Nanobody mutations against an Actinomycetes ABM domain-containing protein

The target is an ABM domain-containing protein from Actinomycetes, possibly just one domain of it: MILIVLKAQIRPEKRTEWLAGIDRYTQQVRSEPGNISFDYYQNAGDENEFVLVEVFADSAAGDAHVATQHAQEFFPFMATVVAEKPRINYQNLDGDAWSEMAEVTPVD

The starting binder is a nanobody, numbered sequentially along its chain: QVQLVESGGGLVQAGGSLTLSCVASGRTLGSYVIGWFRQAPGKEREFVAAISLMIGRTNYADSVKGRFTISRDDAKNTVYLQMNSLKPEETAVYYCAALLGLSLEGFGEDDYYWGQGTQVTVSS

Co-folded model of the target and the binder:
């Protein structure tokens, strides 16, 4: 299982373009056979910092993702909206990376 | 549509050093895994080293580990292979190859964009 965490600082004046672009890209990535999940989040303490959490079935799925037309078009688009080079963490993990948090059960 | 041109080959004495360059045109290399391969006369092409440019990871053949270093210059759209302590058995044509992707695991299985090659001759 491939886990990718990407951190991007967005230029404030490009924020509207970014949100439209990442929304469209999210739908395109989620349609890939090898994508397990693709989600983006805004940092609550910095409205211009975004984190992407991406999960792919295996390394072949991650490689196929990069080779898609929508990914190849999205990367140049990102260059127009980021304030600095994004940071990426790529991990090839065995098994399911998610477990239920036993310490926390919602209350009524 | 990426095109690759190797350079920096030549004649060197055993124990010497060379730096090979792989210059790309047509597309930027940032989404590619770039590898160096070599082929001696009458032998199969063999893997030397690779770099995943998006995630910055490298892999080396055991025979070159510690002596060869793969590196990049994004502004020049170029990948380098620094070859130190060269041995006569490393005489070969050296090729660079490019494949879209992230992982080094699948490198060698699919259609590559190949350069023309550059001759390295290591005299004893």
């Amino acid at each position: 299982m491939i886990l990718i965490v990407l951190k991007a600082q967005i230029r404030p004046e490009k924020r509207t373009e970014w949100l439209a672009g990442i929304d469209r890209y999210t739908q395109q990535v989620r349609s890939e056979p090898g994508n397990i999940s693709f989600d983006y989040y805004q940092n609550a303490g910095d409205e211009n910092e975004f984190v992407l959490v991406e999960v792919f079935a295996d390394s072949a799925a991650g490689d196929a993702h990069v080779a898609t037309q929508h990914a190849q078009e999205f990367f140049p688009f990102m260059a127009t909206v980021v304030a600095e080079k994004p940071r990426i963490n790529y991990q090839n993990l065995d098994g399911d990376a998610w477990s239920e948090m036993a310490e926390v059960t919602p209350v009524d | 549509q990426v095109q690759l041109v190797e350079s920096g080959g030549g004649l060197v004495q055993a124990g010497g050093s060379l730096t090979l360059s792989c210059v790309a045109s047509g597309r930027t290399l940032g989404s590619y895994v770039i590898g160096w391969f070599r082929q001696a006369p009458g032998k199969e092409r063999e893997f030397v080293a690779a770099i995943s440019l998006m995630i910055g990871r490298t892999n080396y053949a055991d025979s070159v580990k510690g002596r060869f270093t793969i590196s990049r210059d994004d502004a020049k759209n170029t990948v380098y292979l620094q070859m130190n302590s060269l041995k006569p058995e490393e005489t070969a044509v050296y090729y660079c190859a490019a494949l879209l992707g992230l992982s080094l695991e699948g490198f060698g299985e699919d259609d590559y964009y190949w350069g023309q090659g550059t001759q390295v001759t290591v005299s004893s």

Every structure and every change in binding described here comes from prediction, and none from measurement.

What does D110->A do to the starting design, our first baseline? The binder's D110 lies in CDR3, the third of its binding loops, and has no lasting contact with the target. Computed binding stays about level. Alanine makes no steady contact either, so the negative charge here seems dispensable. With nothing gained, the baseline keeps D110.

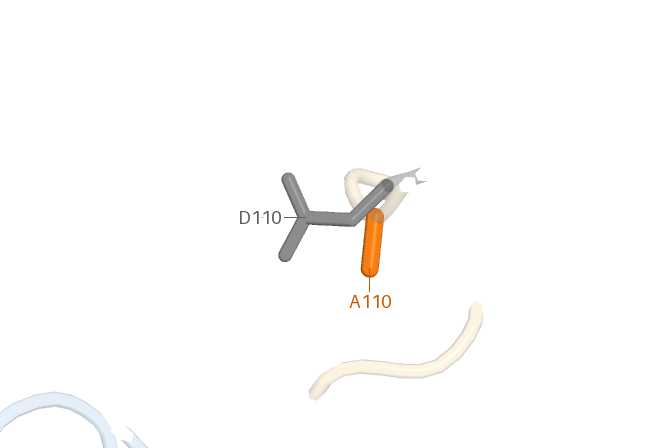
D110->A, with no target residue near enough to draw; in the close-ups the old side chain is gray, the new one orange and target residues blue. The close-ups each come from a single predicted structure, whose polar contacts are dashed; some don't hold up in repeat predictions, and the text doesn't count them.

What happens with S31->G, in CDR1? The serine forms a hydrogen bond with Q72, on a helix of the target. The modelled interface deteriorates. Glycine has no hydroxyl to offer Q72 and only grazes the target's V66. The missing bond is the likely cost, perhaps along with a looser loop, and S31 stays.

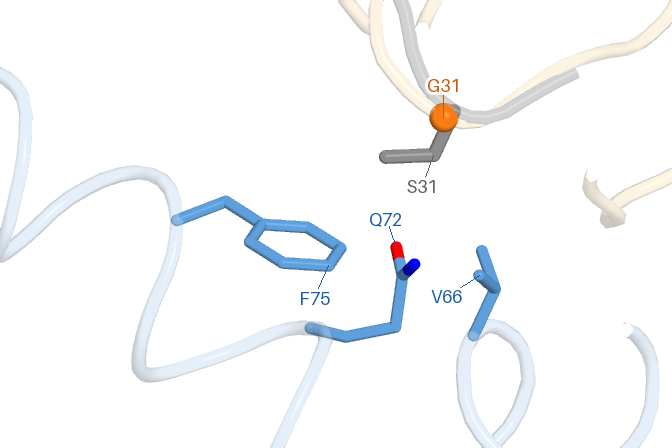
S31->G, with target residues V66, Q72 and F75.

How does the CDR3 pair L100->P + G101->S fare? L100 rests against the target's A67, while G101 lightly brushes the target's D63 and V66. This variant is far less likely to bind, by the model, which cannot place it reliably on the target, so there are no new contacts to read. Proline restricts the backbone and serine adds a side chain where there was none. Either could distort the loop, and this round cannot separate them. Neither is kept.

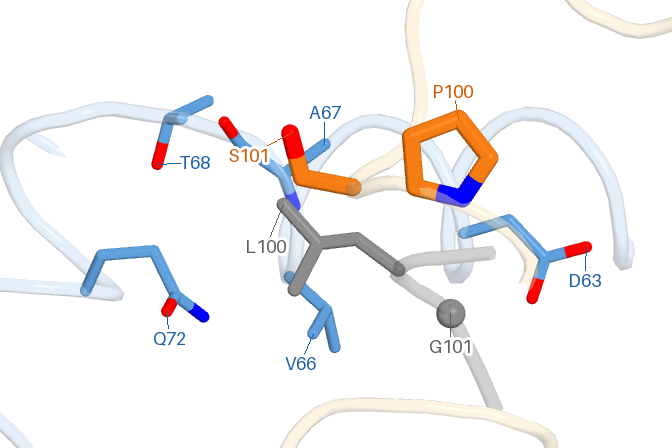
L100->P + G101->S laid onto the baseline's pose, with target residues D63, V66, A67, T68 and Q72.

And what of M54->A + L100->P? M54, in CDR2, lies against the target's V66 and F75, and L100 again starts beside A67. Computed binding goes down steeply, with no dependable docking arrangement. Alanine is probably too short to fill methionine's place on that hydrophobic surface. Proline at 100 is shared with the previous round, which makes it a suspect, but it is never tried alone. The baseline is unchanged.

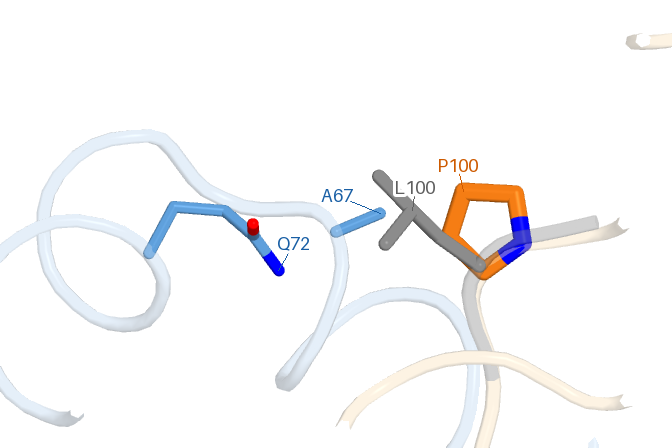
The L100->P mutation of this pair, with target residues A67 and Q72.

Does L99->D make a difference? L99 is in CDR3, next to L100, and has no steady contact of its own with the target. The modelled interface deteriorates drastically, to the point that the binder's position is uncertain. The contacts do not explain this. Possibly a negative charge is unwelcome in a loop that approaches the target's acidic D63, or aspartate upsets the loop's shape. The baseline retains leucine.

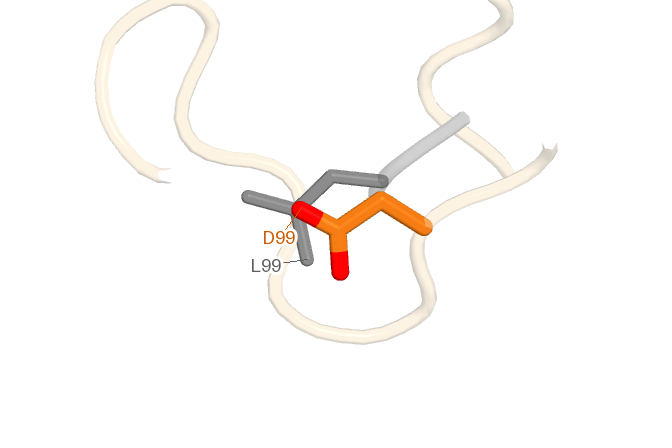
L99->D, with no target residue near enough to draw.

What comes of I55->H + R57->W, both in CDR2? I55 sits against I88 and Y90, on a strand of the target. R57 lies against Y90 and hydrogen-bonds to its backbone. By the model, the variant is much less likely to bind, and no trustworthy complex emerges. Histidine puts a polar ring on a hydrophobic patch, and tryptophan is unlikely to reproduce the bond made by arginine's long, flexible side chain. Either or both may be responsible, and the pair is dropped.

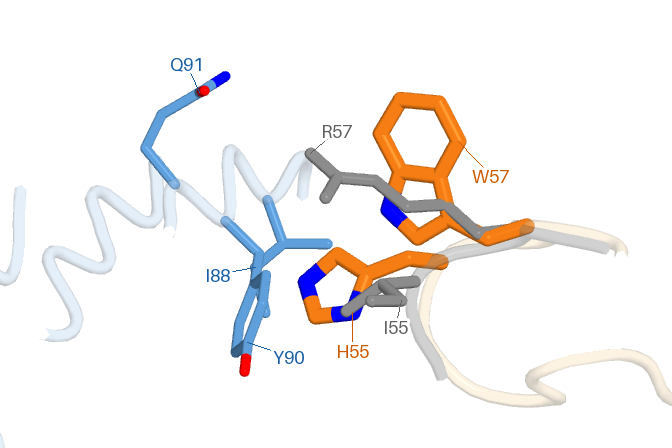
I55->H + R57->W laid onto the baseline's pose, with target residues I88, Y90 and Q91.

What about G101->V by itself? This CDR3 glycine makes only glancing contact with the target's D63 and V66. Computed binding goes down sharply, and the model finds no convincing placement. Glycine can fit tight spaces and take backbone angles that other residues resist, so a branched side chain may crowd the target helix or bend the loop. That would also fit the earlier result with serine, although that variant carried a second mutation. G101 remains.

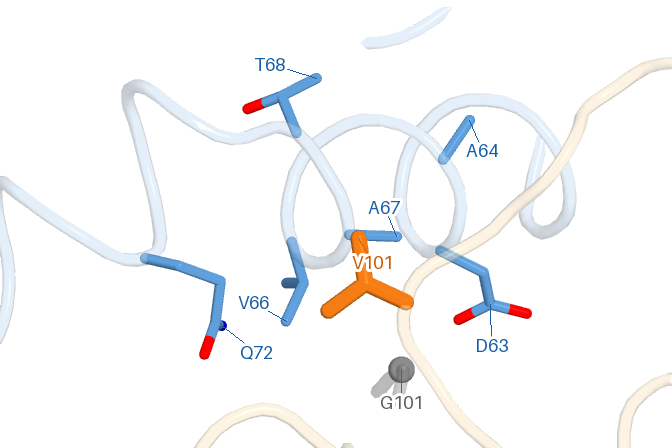
G101->V laid onto the baseline's pose, with target residues D63, A64, V66, A67, T68 and Q72.

Where does L102->I + F107->Y take us? Both are in CDR3. L102 nestles against the target's V66 and Y90 and hydrogen-bonds through its backbone to D63, whereas F107 has no regular partner on the target. The modelled interface improves, and both mutations enter the baseline. I102 keeps the same partners as leucine, and Y107 still has none. The contacts therefore do not account for the gain, and this round alone cannot assign it to either mutation.

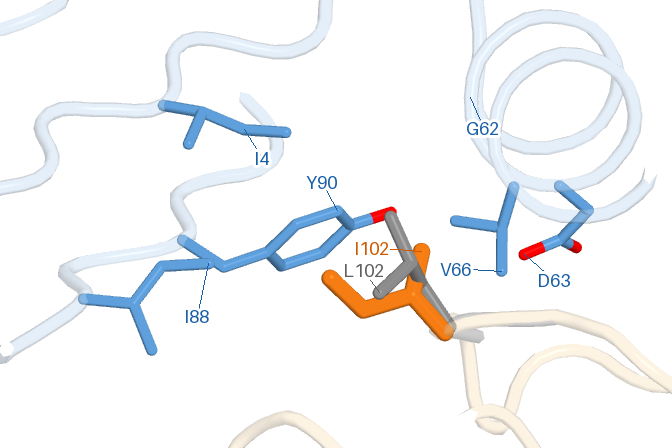
The L102->I mutation of this pair, with target residues I4, G62, D63, V66, I88 and Y90.

What if we apply I102->L, leaving Y107 in place? I102 touches the target's V66 and Y90, with its backbone bonded to D63. Computed binding goes down. Leucine makes those same contacts, but this comparison isolates position 102 and shows that isoleucine is preferred. Its branch lies closer to the backbone, which may steady the loop or fit more snugly between the target's helix and strand. I102 is retained.

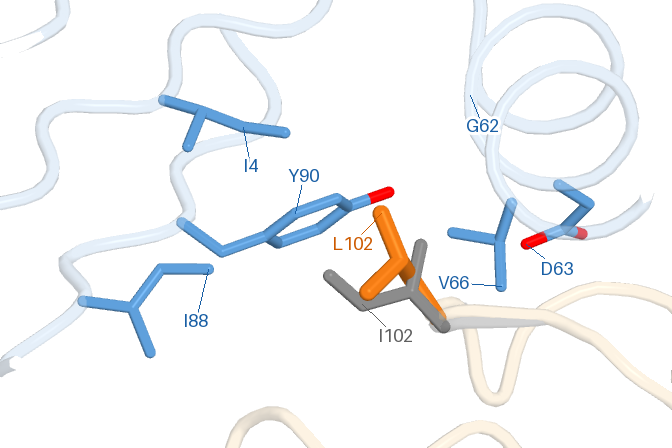
I102->L, with target residues I4, G62, D63, V66, I88 and Y90.

How does the model respond to Y107->V? This CDR3 tyrosine makes no sustained contact with the target. The variant is about as likely to bind as the baseline, by the model. Valine finds no partner either, so the aromatic ring appears unnecessary, which fits with I102 supplying the earlier gain. Y107 stays, since valine offers no advantage.

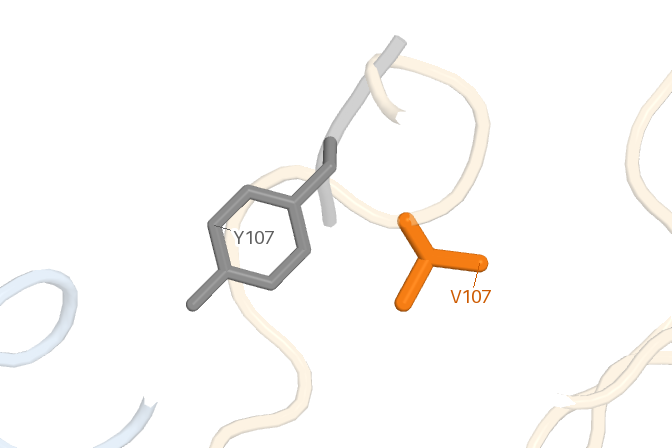
Y107->V, with the baseline binder laid onto the new pose and no target residue near enough to draw.

What follows from E105->D, which shortens a CDR3 side chain and keeps its charge? In the current baseline, E105 hydrogen-bonds to the target's S59 and N92. Computed binding hardly moves. Aspartate only skims those residues, apparently too short to hold the bonds. They may be worth little, as often happens when water can satisfy the same groups. The baseline keeps E105.

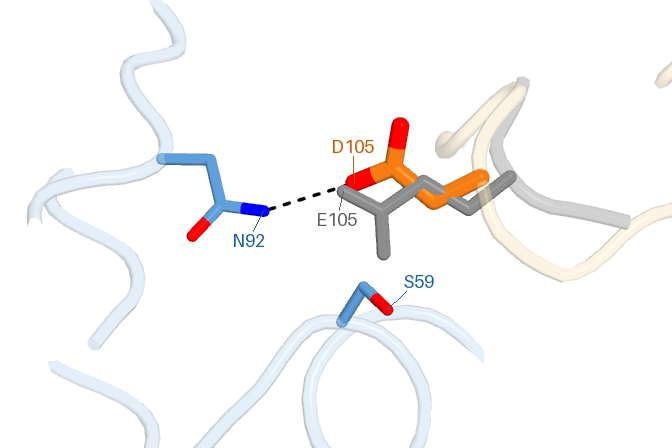
E105->D, with target residues S59 and N92.

What does L99->K bring? The leucine, in CDR3, still has no steady contact with the target. The modelled interface holds roughly even. Lysine just reaches the target's D63, while the binder's S103 loses its side-chain hydrogen bond to that residue, so a gain and a loss may cancel. Tolerating lysine but not aspartate suggests that the sign of the charge matters here. The mutation is not adopted in this round.

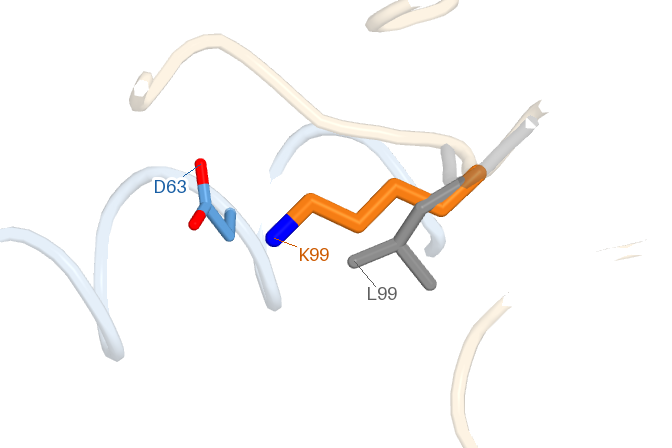
L99->K, with target residue D63.

How about T28->N, in CDR1? The threonine has no persistent contact with the target. Computed binding goes up, and N28 joins the baseline. Asparagine hydrogen-bonds to both the backbone and the side chain of the target's Q72, and lies against Q72 and P76. Elsewhere, the binder's M54 gains contact with the target's I88. An amide can both donate and accept hydrogen bonds, which suits a glutamine partner, and this added anchor is the likely reason for the gain.

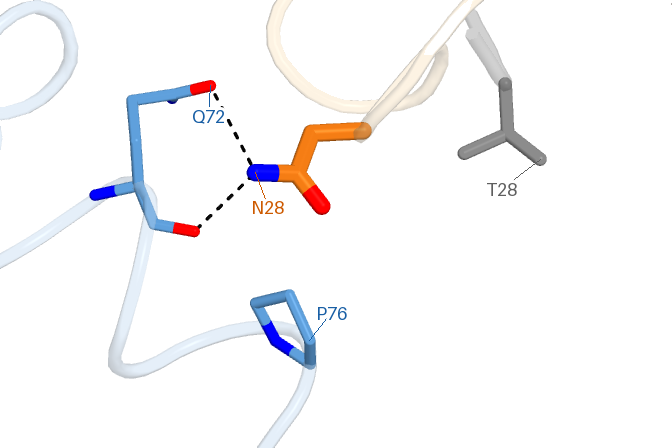
T28->N, with the previous binder laid onto the new pose and target residues Q72 and P76.

What is the effect of L100->F, a single mutation in CDR3? The leucine leans on the target's A67. The variant is far less likely to bind, by the model, and its position on the target cannot be settled. Both side chains are hydrophobic, so shape is the probable issue: a broad, rigid ring may not fit where leucine meets the helix. Together with the proline variants, this suggests a narrow tolerance at 100. Leucine stays.

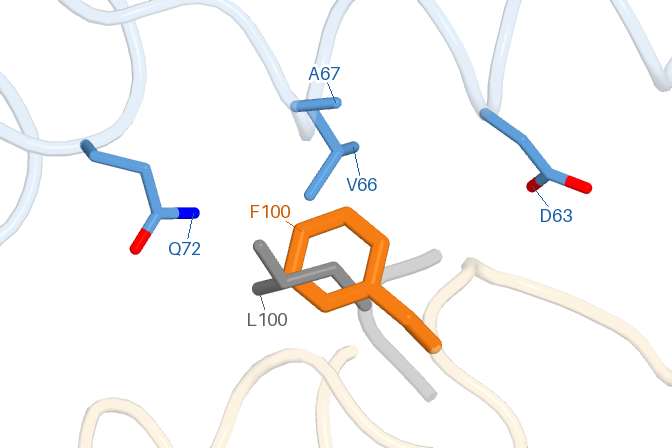
L100->F, with target residues D63, V66, A67 and Q72.

What happens in CDR2 with I55->W? In the present baseline, I55 rests on the target's Y90. The modelled interface deteriorates severely, leaving no reliable structure to inspect. Tryptophan may simply be too large to sit against this strand. The earlier variant with histidine here also fared badly, consistent with a preference for a compact aliphatic side chain, though R57 changed in that one too. I55 is kept.

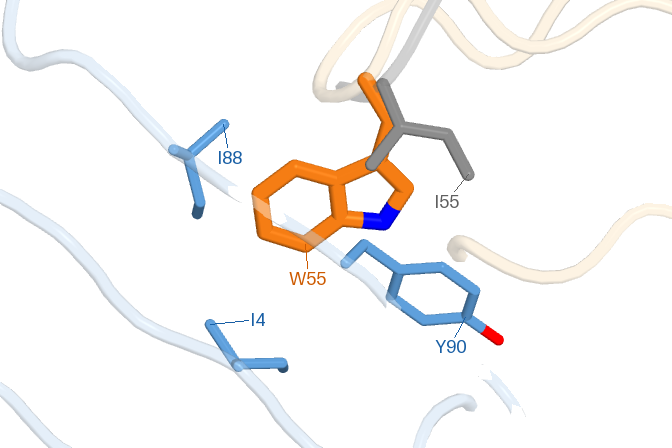
I55->W, with target residues I4, I88 and Y90.

What does I102->L do now that the binder carries N28? I102 still contacts the target's V66 and Y90 and bonds through its backbone to D63. Computed binding goes down once more. Leucine preserves those contacts and adds the target's G62, and the binder's E105 regains a hydrogen bond to N92, which this baseline lacks. Extra contacts evidently need not mean a better prediction. The preference for isoleucine, perhaps a matter of fit or loop stiffness, holds in both backgrounds, and I102 stays.

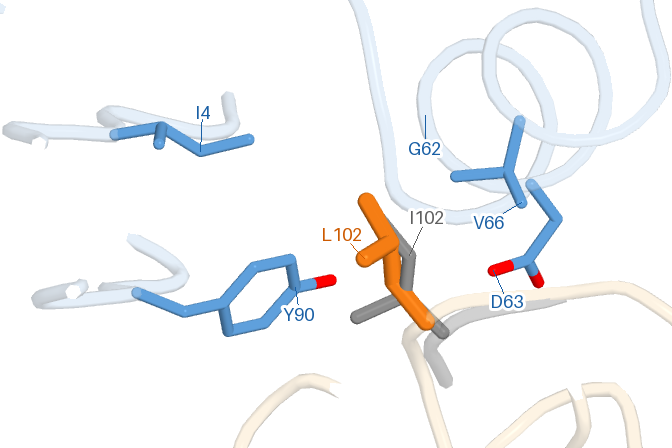
I102->L in the N28 background, with target residues I4, G62, D63, V66 and Y90.

And what does L99->K do with N28 present? L99 remains without a steady partner on the target. The modelled interface improves, and K99 enters the baseline. Lysine again makes only light contact with the target's D63, and the binder's E105 recovers its hydrogen bond to N92. Attraction between lysine and aspartate may help, but the contacts do not clearly explain why a previously neutral mutation now gives a gain. Its value may depend on small shifts that come with N28.

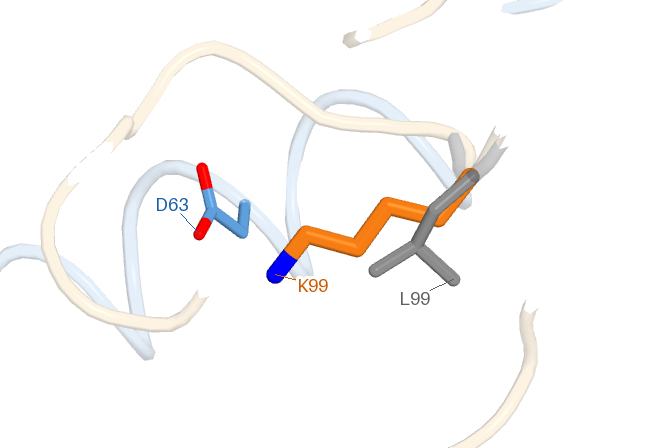
L99->K in the N28 background, with target residue D63.

The best design overall carries T28->N + L99->K + L102->I + F107->Y. By the model it is far more likely to bind than the starting design, and its interface is predicted with confidence.

Its sequence is: QVQLVESGGGLVQAGGSLTLSCVASGRNLGSYVIGWFRQAPGKEREFVAAISLMIGRTNYADSVKGRFTISRDDAKNTVYLQMNSLKPEETAVYYCAAKLGISLEGYGEDDYYWGQGTQVTVSS

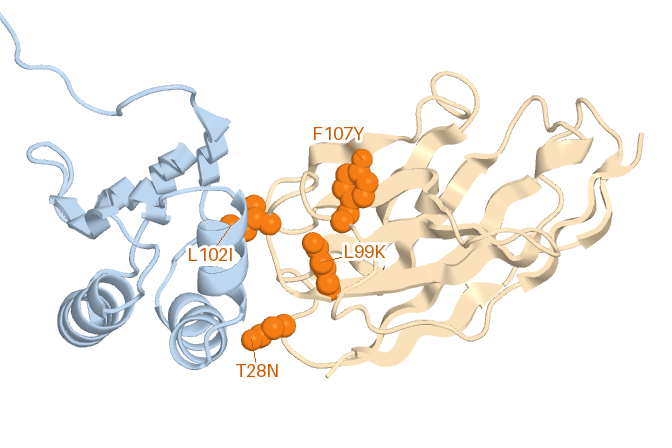
The whole final complex, with the target pale blue, the binder pale orange and the side chains that differ from the start as orange spheres.

So what does this target want from a binder? The predictions favor moderately sized hydrophobic side chains across its helices and neighboring strand: the binder's M54 on V66, F75 and I88, I55 on I88 and Y90, L100 on A67, and I102, in preference to leucine, on V66 and Y90. Around these they favor polar partners, with the binder's N28 and S31 bonding to the target's Q72. The modelled interface also has the binder's R57 bonded to the backbone of Y90, and the backbone of I102 and S103 bonded to the target's D63. Near D63, the predictions favor keeping glycine at binder position 101 and, with N28 present, lysine at 99.

Binder positions 105, 107 and 110 tolerate the substitutions tried, even though E105 bonds to the target's S59 and N92. The predictions argue against large aromatic rings at 55 or 100, valine at 101, aspartate at 99 and loss of the hydroxyl at 31. Proline at 100 is also suspect, although that evidence comes only from paired mutations.